Scientist: An arginine beside a proline marks a loop at the binding site of our target, a DUF2479 domain-containing protein. The binder is a nanobody, numbered sequentially along its chain.

The target is: MPVRIARKERYKGTLTLESLNTETDIINLEDQSDDYIIEGQIDLSNMAEGDEVIIRTYIAVDGTNQRKTDELKFTGSQTIPIVRIPAITCSYDAKFRVTITQTAGTPRSFPYLFILQVMEVI

The starting binder is: EVQLVESGGGLVQPGGSLTLSCAASGSISSFWWTAWYRQAPGKKRELVAGIFSSGHINYMDSVKGRFTISRDNAKNSVYLQMNSLRAEDTAVYYCAAIRTSLGGYDYWGQGTLVTVSS

A model of the two together, with the target as the first chain:
Amino acid sequence: MPVRIARKERYKGTLTLESLNTETDIINLEDQSDDYIIEGQIDLSNMAEGDEVIIRTYIAVDGTNQRKTDELKFTGSQTIPIVRIPAITCSYDAKFRVTITQTAGTPRSFPYLFILQVMEVI
Amino acid sequence: EVQLVESGGGLVQPGGSLTLSCAASGSISSFWWTAWYRQAPGKKRELVAGIFSSGHINYMDSVKGRFTISRDNAKNSVYLQMNSLRAEDTAVYYCAAIRTSLGGYDYWGQGTLVTVSS
Repeated sequence: MPVRIARKERYKGTLTLESLNTETDIINLEDQSDDYIIEGQIDLSNMAEGDEVIIRTYIAVDGTNQRKTDELKFTGSQTIPIVRIPAITCSYDAKFRVTITQTAGTPRSFPYLFILQVMEVI
Repeated sequence: EVQLVESGGGLVQPGGSLTLSCAASGSISSFWWTAWYRQAPGKKRELVAGIFSSGHINYMDSVKGRFTISRDNAKNSVYLQMNSLRAEDTAVYYCAAIRTSLGGYDYWGQGTLVTVSS
């Protein structure tokens, strides 16, 4: 049974924090028209000594409740600043979510890029 | 180039009050974020209160209602009014500022010691 990409979405931008210690969305998907793959990158190059950032990902395996699937902590200036969020195949109702929380240092901006590929059976 | 100098620290009893001052050697009106941080022995430095150039203020939960940050661009100064002080507020307090969230130079003062003890 052949499958194709019916739709590609690009989520590209720069998140500028307006609060420390507040979990802030980068990606927070609603239900899609079909199953999908999403992957992306978050740029931590603006981080400096004394900064602390937590990146979290969530999936609603039950289609409703977004529960944490990963939590990554970064401290200080980053010599390898690009964080890859690996590709994940999701059901249409998975409500994939990526957040960033800065817990120490001075508030920063974080460039990001995610590609969403929504499937279709042909 | 801007230098930040803190003053107003000292020894105070629980329940007491102190006002910390941060004097800048130049204009602070161009700073996007100005804030007070503190570091207790053996702990990481943590935000106490910060104020964005927009006027938006961010307090840590444990100081809400007790501490007030203010910024006076005309006097190139940032203040922290600390009321109802507790033993856990004992720390070195640092003034900090940045011009932009897009990288660049972080400005830090030398710190002023606050000791809350009976």

How do they meet?

Colleague: Every structure and effect here is computed, not measured. Binder Trp32, Trp33 and Phe52 surround target Pro107, while binder Asp106 forms a salt bridge with target Arg108. Each round makes substitutions in the template, the best binder so far.

Scientist: Do F52Y and G103P improve complementarity with the target?

Colleague: No, predicted binding worsens greatly. In the template, CDR2's Phe52 rests against target Glu18 and Pro107, and CDR3's Gly103 grazes target Asn46. The variant has no reliable placement. Either the added hydroxyl or proline's rigid backbone could be responsible.

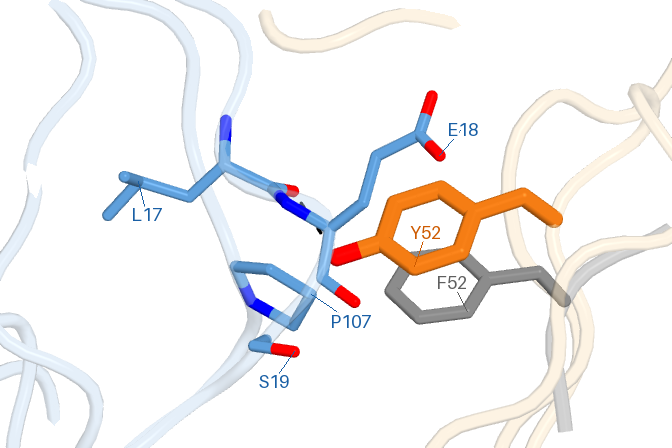
F52Y is shown near target Glu18 and Pro107, with the old side chain gray, the new one orange and target residues blue. Throughout, dashed lines are the polar contacts of just the one model drawn; the text follows the consensus of the predictions, so the two can differ.

Scientist: Verdict on W33R with L102K?

Colleague: Strongly detrimental, by prediction. CDR1's Trp33 covers target Leu20, Thr106 and Pro107, whereas CDR3's Leu102 only brushes target Asn46 and Ser109. No dependable pose emerges. Arginine may suit that largely nonpolar patch poorly, though the lysine could contribute.

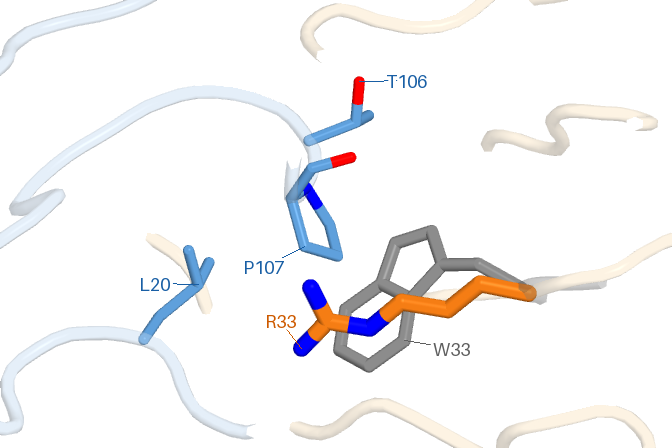
W33R is shown beside target Leu20, Thr106 and Pro107.

Scientist: Is I98S a gain, a loss or neutral for binding?

Colleague: A predicted gain, and it becomes the template. In CDR3, Ile98 leans on target Thr106, while serine only skims Thr106 and Arg108. Nearby, binder Leu102 gains packing against target Asn46 and a backbone hydrogen bond to Arg108, and binder Gly103 bonds backbone to backbone with Asn46. The smaller side chain perhaps lets the loop settle closer.

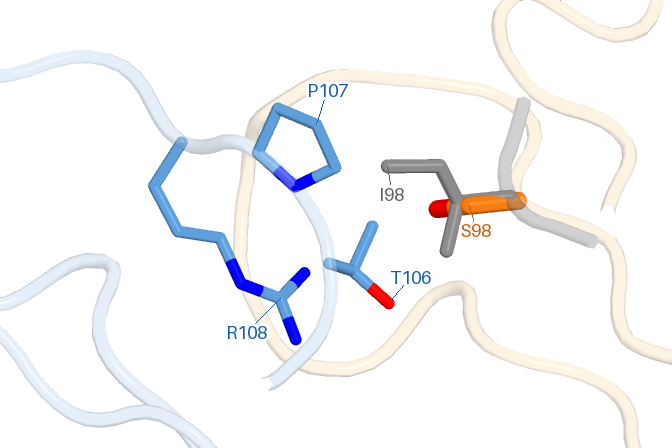
I98S is shown beside target Thr106, Pro107 and Arg108.

Scientist: Will W32H and F52R let the binder engage more strongly?

Colleague: No, far less strongly in the prediction. CDR1's Trp32 lies against target Thr16 and Pro107, and binder Phe52 also meets that proline. The variant cannot be placed with confidence. Aromatic faces pack well against proline, so more polar replacements may weaken that enclosure.

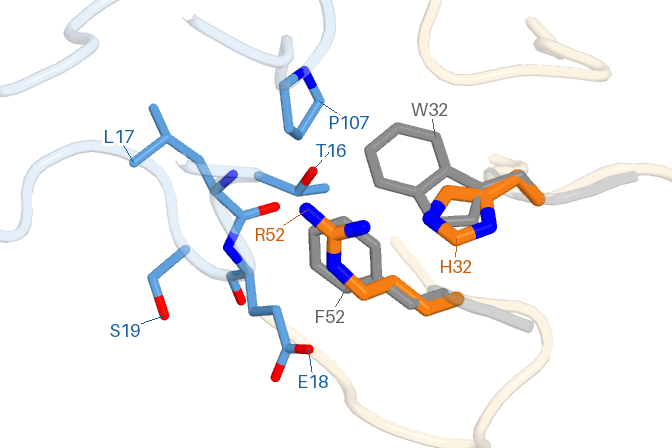
W32H and F52R are shown near target Thr16, Glu18 and Pro107.

Scientist: Does W32P make the association less stable?

Colleague: Yes, the modelled association becomes much less stable. Proline keeps no steady contact where tryptophan reaches target Thr16 and Pro107, and binder Leu102 loses its backbone bond to target Arg108. The small ring probably cannot span that surface.

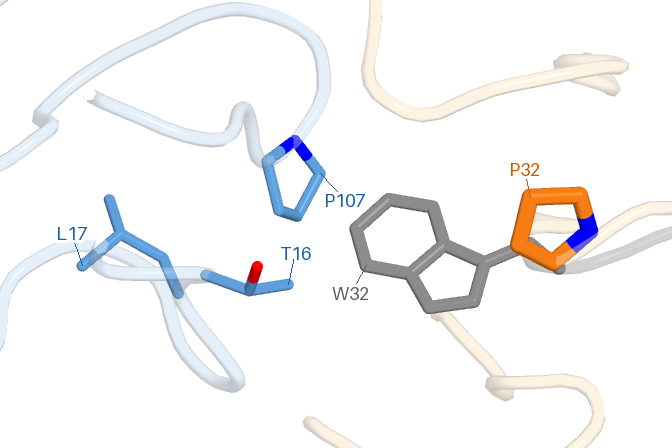
W32P is shown beside target Thr16, Leu17 and Pro107.

Scientist: Does F52N improve the fit at the interface?

Colleague: No, computed binding worsens sharply, leaving no trustworthy pose. This round isolates binder position 52, and suggests that a short polar amide cannot replace phenylalanine's packing against target Glu18 and Pro107.

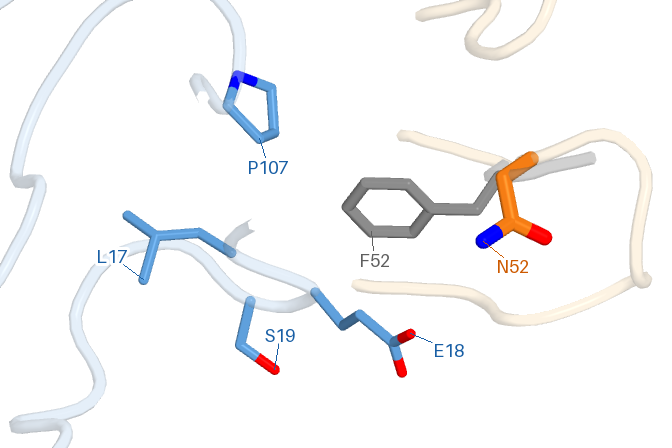
F52N is shown near target Glu18 and Pro107.

Scientist: Verdict on F52W with S101R?

Colleague: Highly detrimental, as modelled. CDR3's Ser101 nestles against target Arg108 and Ser109, with a backbone pairing and a further hydrogen bond to Ser109. The variant's pose is unresolved. Arginine might crowd or repel target Arg108, and tryptophan might overfill binder Phe52's space.

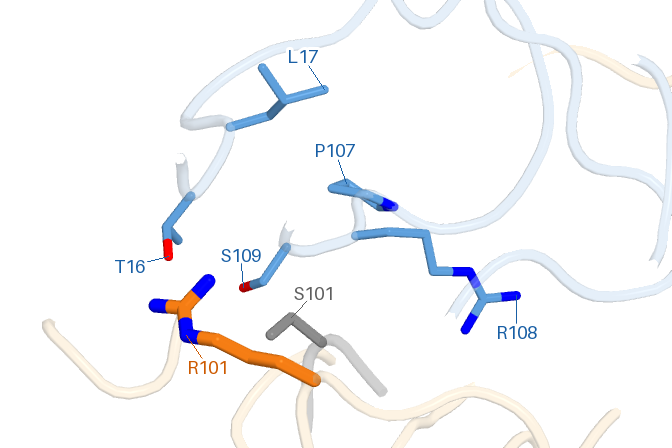
S101R is shown near target Arg108 and Ser109.

Scientist: How would you label S98Y with S101Y: gain, loss or neutral?

Colleague: A large predicted loss, with no credible placement. Both binder serines sit along the target stretch from Thr106 to Ser109. Bulky rings plausibly obstruct that close approach, although their effects cannot be separated.

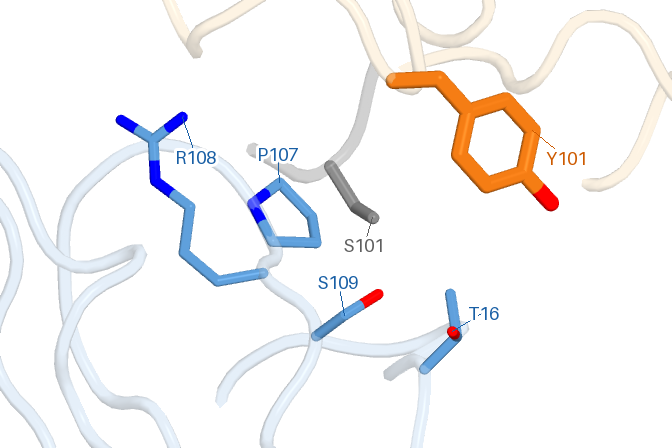
S101Y is shown near target Pro107, Arg108 and Ser109.

Scientist: Will N58S and D106N strengthen engagement?

Colleague: No, it is expected to be far weaker, and the pose is uncertain. CDR2's Asn58 touches target Ser19 and hydrogen-bonds to the backbone of Leu20, which serine may be too short to reach. In CDR3, D106N removes the charge that pairs with target Arg108. Either could matter.

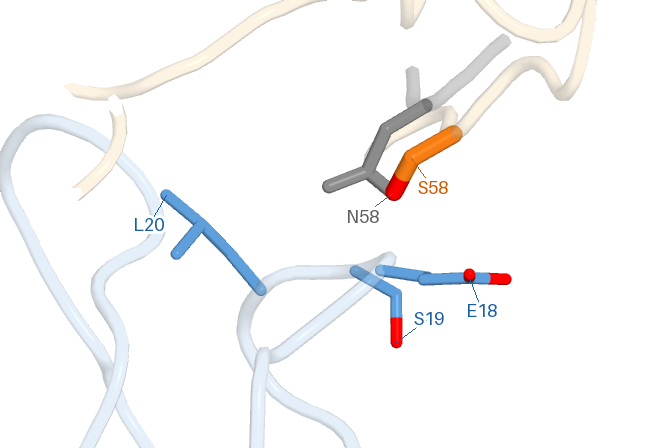
N58S is shown beside target Glu18, Ser19 and Leu20.

Scientist: Does S101L destabilize the association?

Colleague: Yes, predicted stability falls steeply, and no convincing pose remains. Leucine adds bulk and removes a hydroxyl where binder Ser101 meets target Arg108 and Ser109. As a lone substitution, it points to a need for something small that can hydrogen-bond.

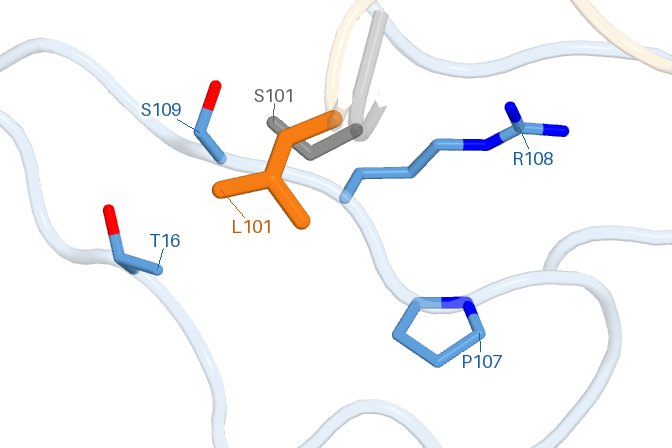
S101L is shown near target Arg108 and Ser109.

Scientist: Do F52P and S98D improve complementarity?

Colleague: No, predicted binding worsens. Binder Asp98 gains a hydrogen bond to target Thr106 and a salt bridge with Arg108, and binder Trp32 and Ser54 pick up target Glu18. However, binder Pro52 holds only Glu18, Trp32 also leaves target Pro107, and hydrogen bonds from binder Asn58 and Leu102 disappear. Those losses seem to outweigh the additions.

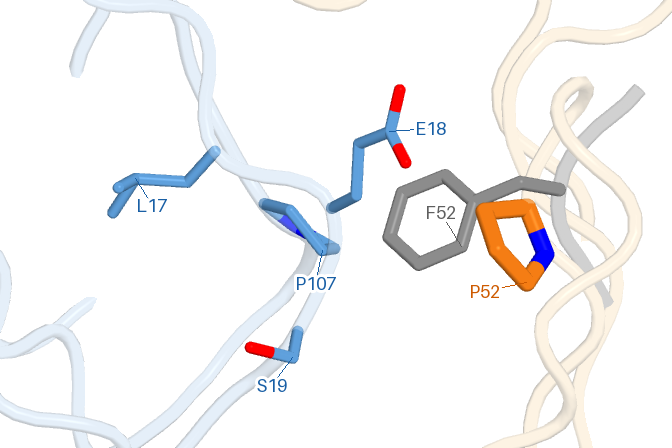
F52P is shown near target Glu18 and Pro107.

Scientist: Verdict on H56K with L102V?

Colleague: Beneficial in the prediction, so both join Ser98 in the template. CDR2's His56 contacts target Glu18 and bonds to its backbone. Lysine keeps the packing and trades that bond for a salt bridge. Binder Val102 still meets target Asn46, without leucine's backbone bond to Arg108. The charge pairing is a plausible cause, but it is not isolated.

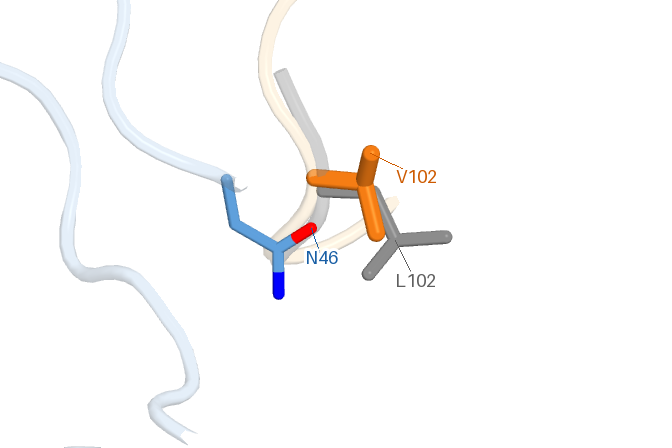
L102V is shown beside target Asn46.

Scientist: Is W33Y a gain, a loss or neutral?

Colleague: A large computed loss, without a reliable pose. Binder Trp33 lies across target Thr106 and Pro107. Tyrosine is aromatic too, so the site apparently favors the breadth or shape of tryptophan's fused rings.

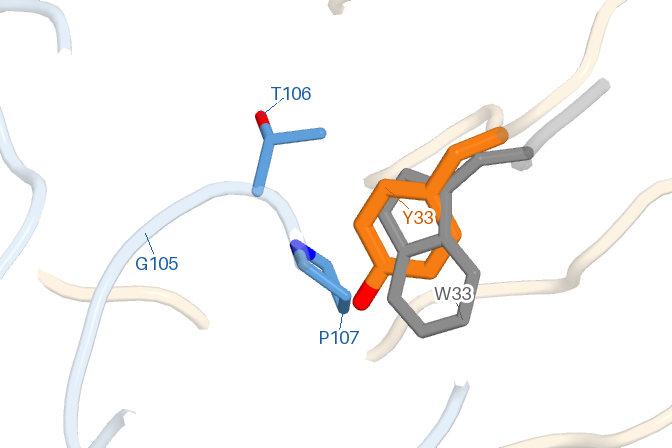
W33Y is shown beside target Gly105, Thr106 and Pro107.

Scientist: Will F52N and S101E make the binder hold more strongly?

Colleague: No, far less strongly, as modelled, and its placement is unclear. F52N already fares badly alone, probably through lost packing on target Glu18 and Pro107. Glutamate could in principle pair with target Arg108, but in place of the compact binder Ser101 it brings no rescue.

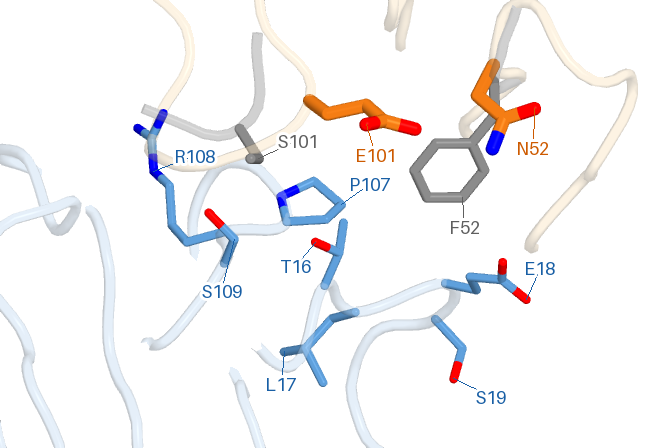
F52N and S101E are shown near target Glu18, Pro107, Arg108 and Ser109.

Scientist: Do T100V and V102P make the complex less stable?

Colleague: Yes, much less stable by prediction. Binder position 100 shifts its faint contact from target Arg108 to Ser109, and Pro102 scarcely reaches target Asn46, where valine packs. Binder Tyr37 gains a hydrogen bond to target Thr106, but binder Lys56 loses its salt bridge, and Asn58 and Ser101 lose packing. Proline may reshape CDR3 and shift the whole binder.

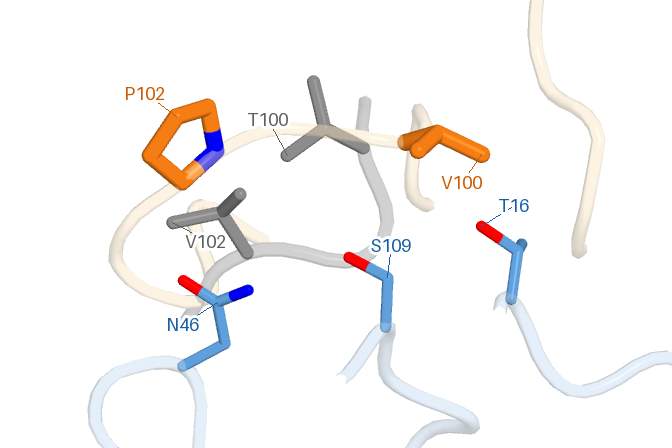
T100V and V102P are shown near target Thr16, Asn46 and Ser109.

Scientist: Does G103Q improve the fit?

Colleague: No, modelled binding worsens. Glutamine keeps glycine's backbone bond with target Asn46, bonds to the backbones of Ser45 and Met47, and lies against Asn46 through Ala48. Binder Val102 also gains a backbone bond to target Arg108. These added contacts do not explain the decline.

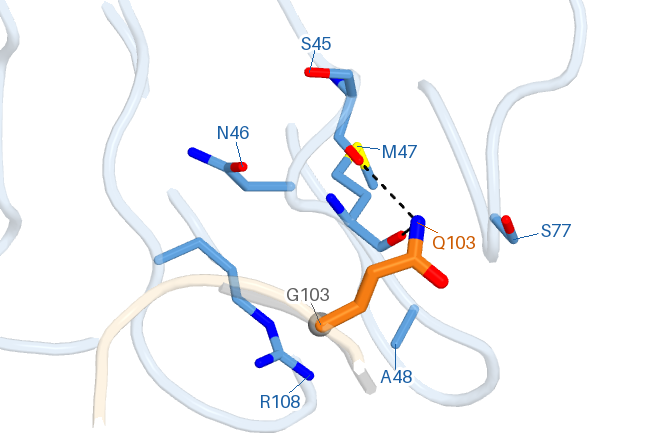
G103Q is shown near target Ser45, Asn46, Met47 and Ala48.

Scientist: Verdict on F52L with V102Y?

Colleague: Beneficial for predicted binding, and both enter the template. Binder Leu52 keeps target Glu18 but leaves Pro107, while binder Tyr102 extends from target Asn46 to Ser109. Binder Trp32 swaps packing on target Pro107 for a bond to its backbone, and binder Ser98 bonds to target Thr106. Binder Asn58 moves its bond from the backbone of target Leu20 to that of Glu18, against which binder Lys56 stops packing. The interface seems to resettle, and neither substitution can claim sole credit.

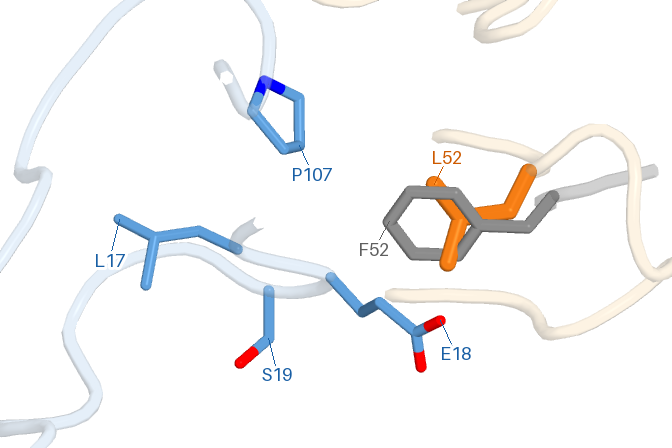
F52L is shown near target Glu18 and Pro107.

Scientist: Gain, loss or neutral for L52H with G103A?

Colleague: A large predicted loss, with no dependable pose. Histidine puts a polar ring where binder Leu52 rests on target Glu18. Binder Gly103 only grazes target Asn46 and Arg108, so any cost of alanine may lie in reduced backbone freedom.

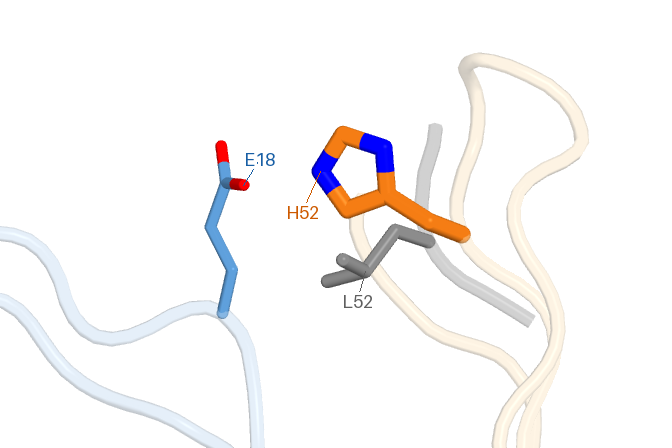
L52H is shown beside target Glu18.

Scientist: Will W32F and D106Y give stronger engagement?

Colleague: No, computed engagement is far weaker, and the pose is unresolved. Binder Trp32 touches target Thr16 and bonds to the Pro107 backbone, but phenylalanine lacks its ring NH donor. Tyrosine cannot reproduce binder Asp106's salt bridge with target Arg108. Both may contribute.

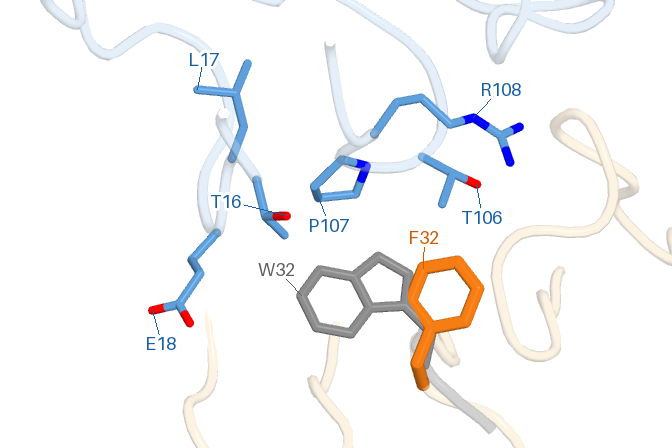
W32F is shown near target Thr16 and Pro107.

Scientist: Which design ranks highest overall?

Colleague: The one carrying F52L, H56K, I98S and L102Y relative to the start. Its predicted binding is far better, and its interface is confidently modelled.

Its sequence is: EVQLVESGGGLVQPGGSLTLSCAASGSISSFWWTAWYRQAPGKKRELVAGILSSGKINYMDSVKGRFTISRDNAKNSVYLQMNSLRAEDTAVYYCAASRTSYGGYDYWGQGTLVTVSS

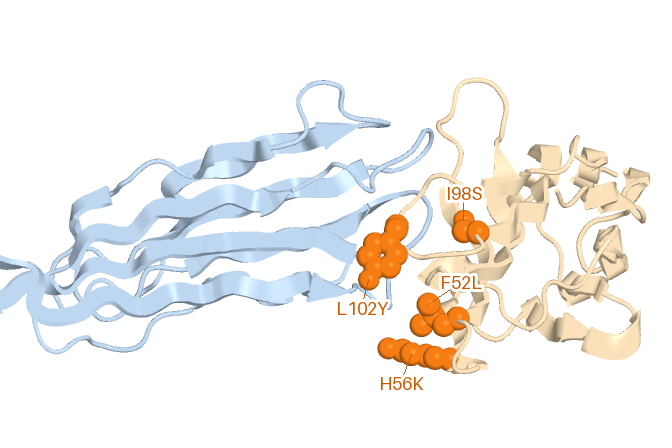
The whole complex is shown with the target pale blue, the binder pale orange and side chains that differ from the start as orange spheres.

Scientist: What does this target want from a binder?

Colleague: The predictions favor a close fit along target Gly105 to Ser109. On the binder, that means tryptophans at 32 and 33 around the target's proline, and small, hydrogen-bonding serines at 98 and 101. Binder Asp106 pairs with target Arg108, though it is never changed alone. Framework Tyr37 and Leu47 meet target Gly105 and Leu20, but are untested.

Near target Glu18, the favored binder has nonpolar Leu52, positive Lys56 and hydrogen-bonding Asn58. Near target Asn46, it has aromatic Tyr102 and flexible Gly103. Much of that evidence comes from paired substitutions.

The predictions argue against strongly polar residues at binder position 52, bulk at 101, smaller rings at 32 or 33, and replacing Gly103. Every variant that adds a proline also ranks lower, and extra contacts alone do not ensure better predicted binding.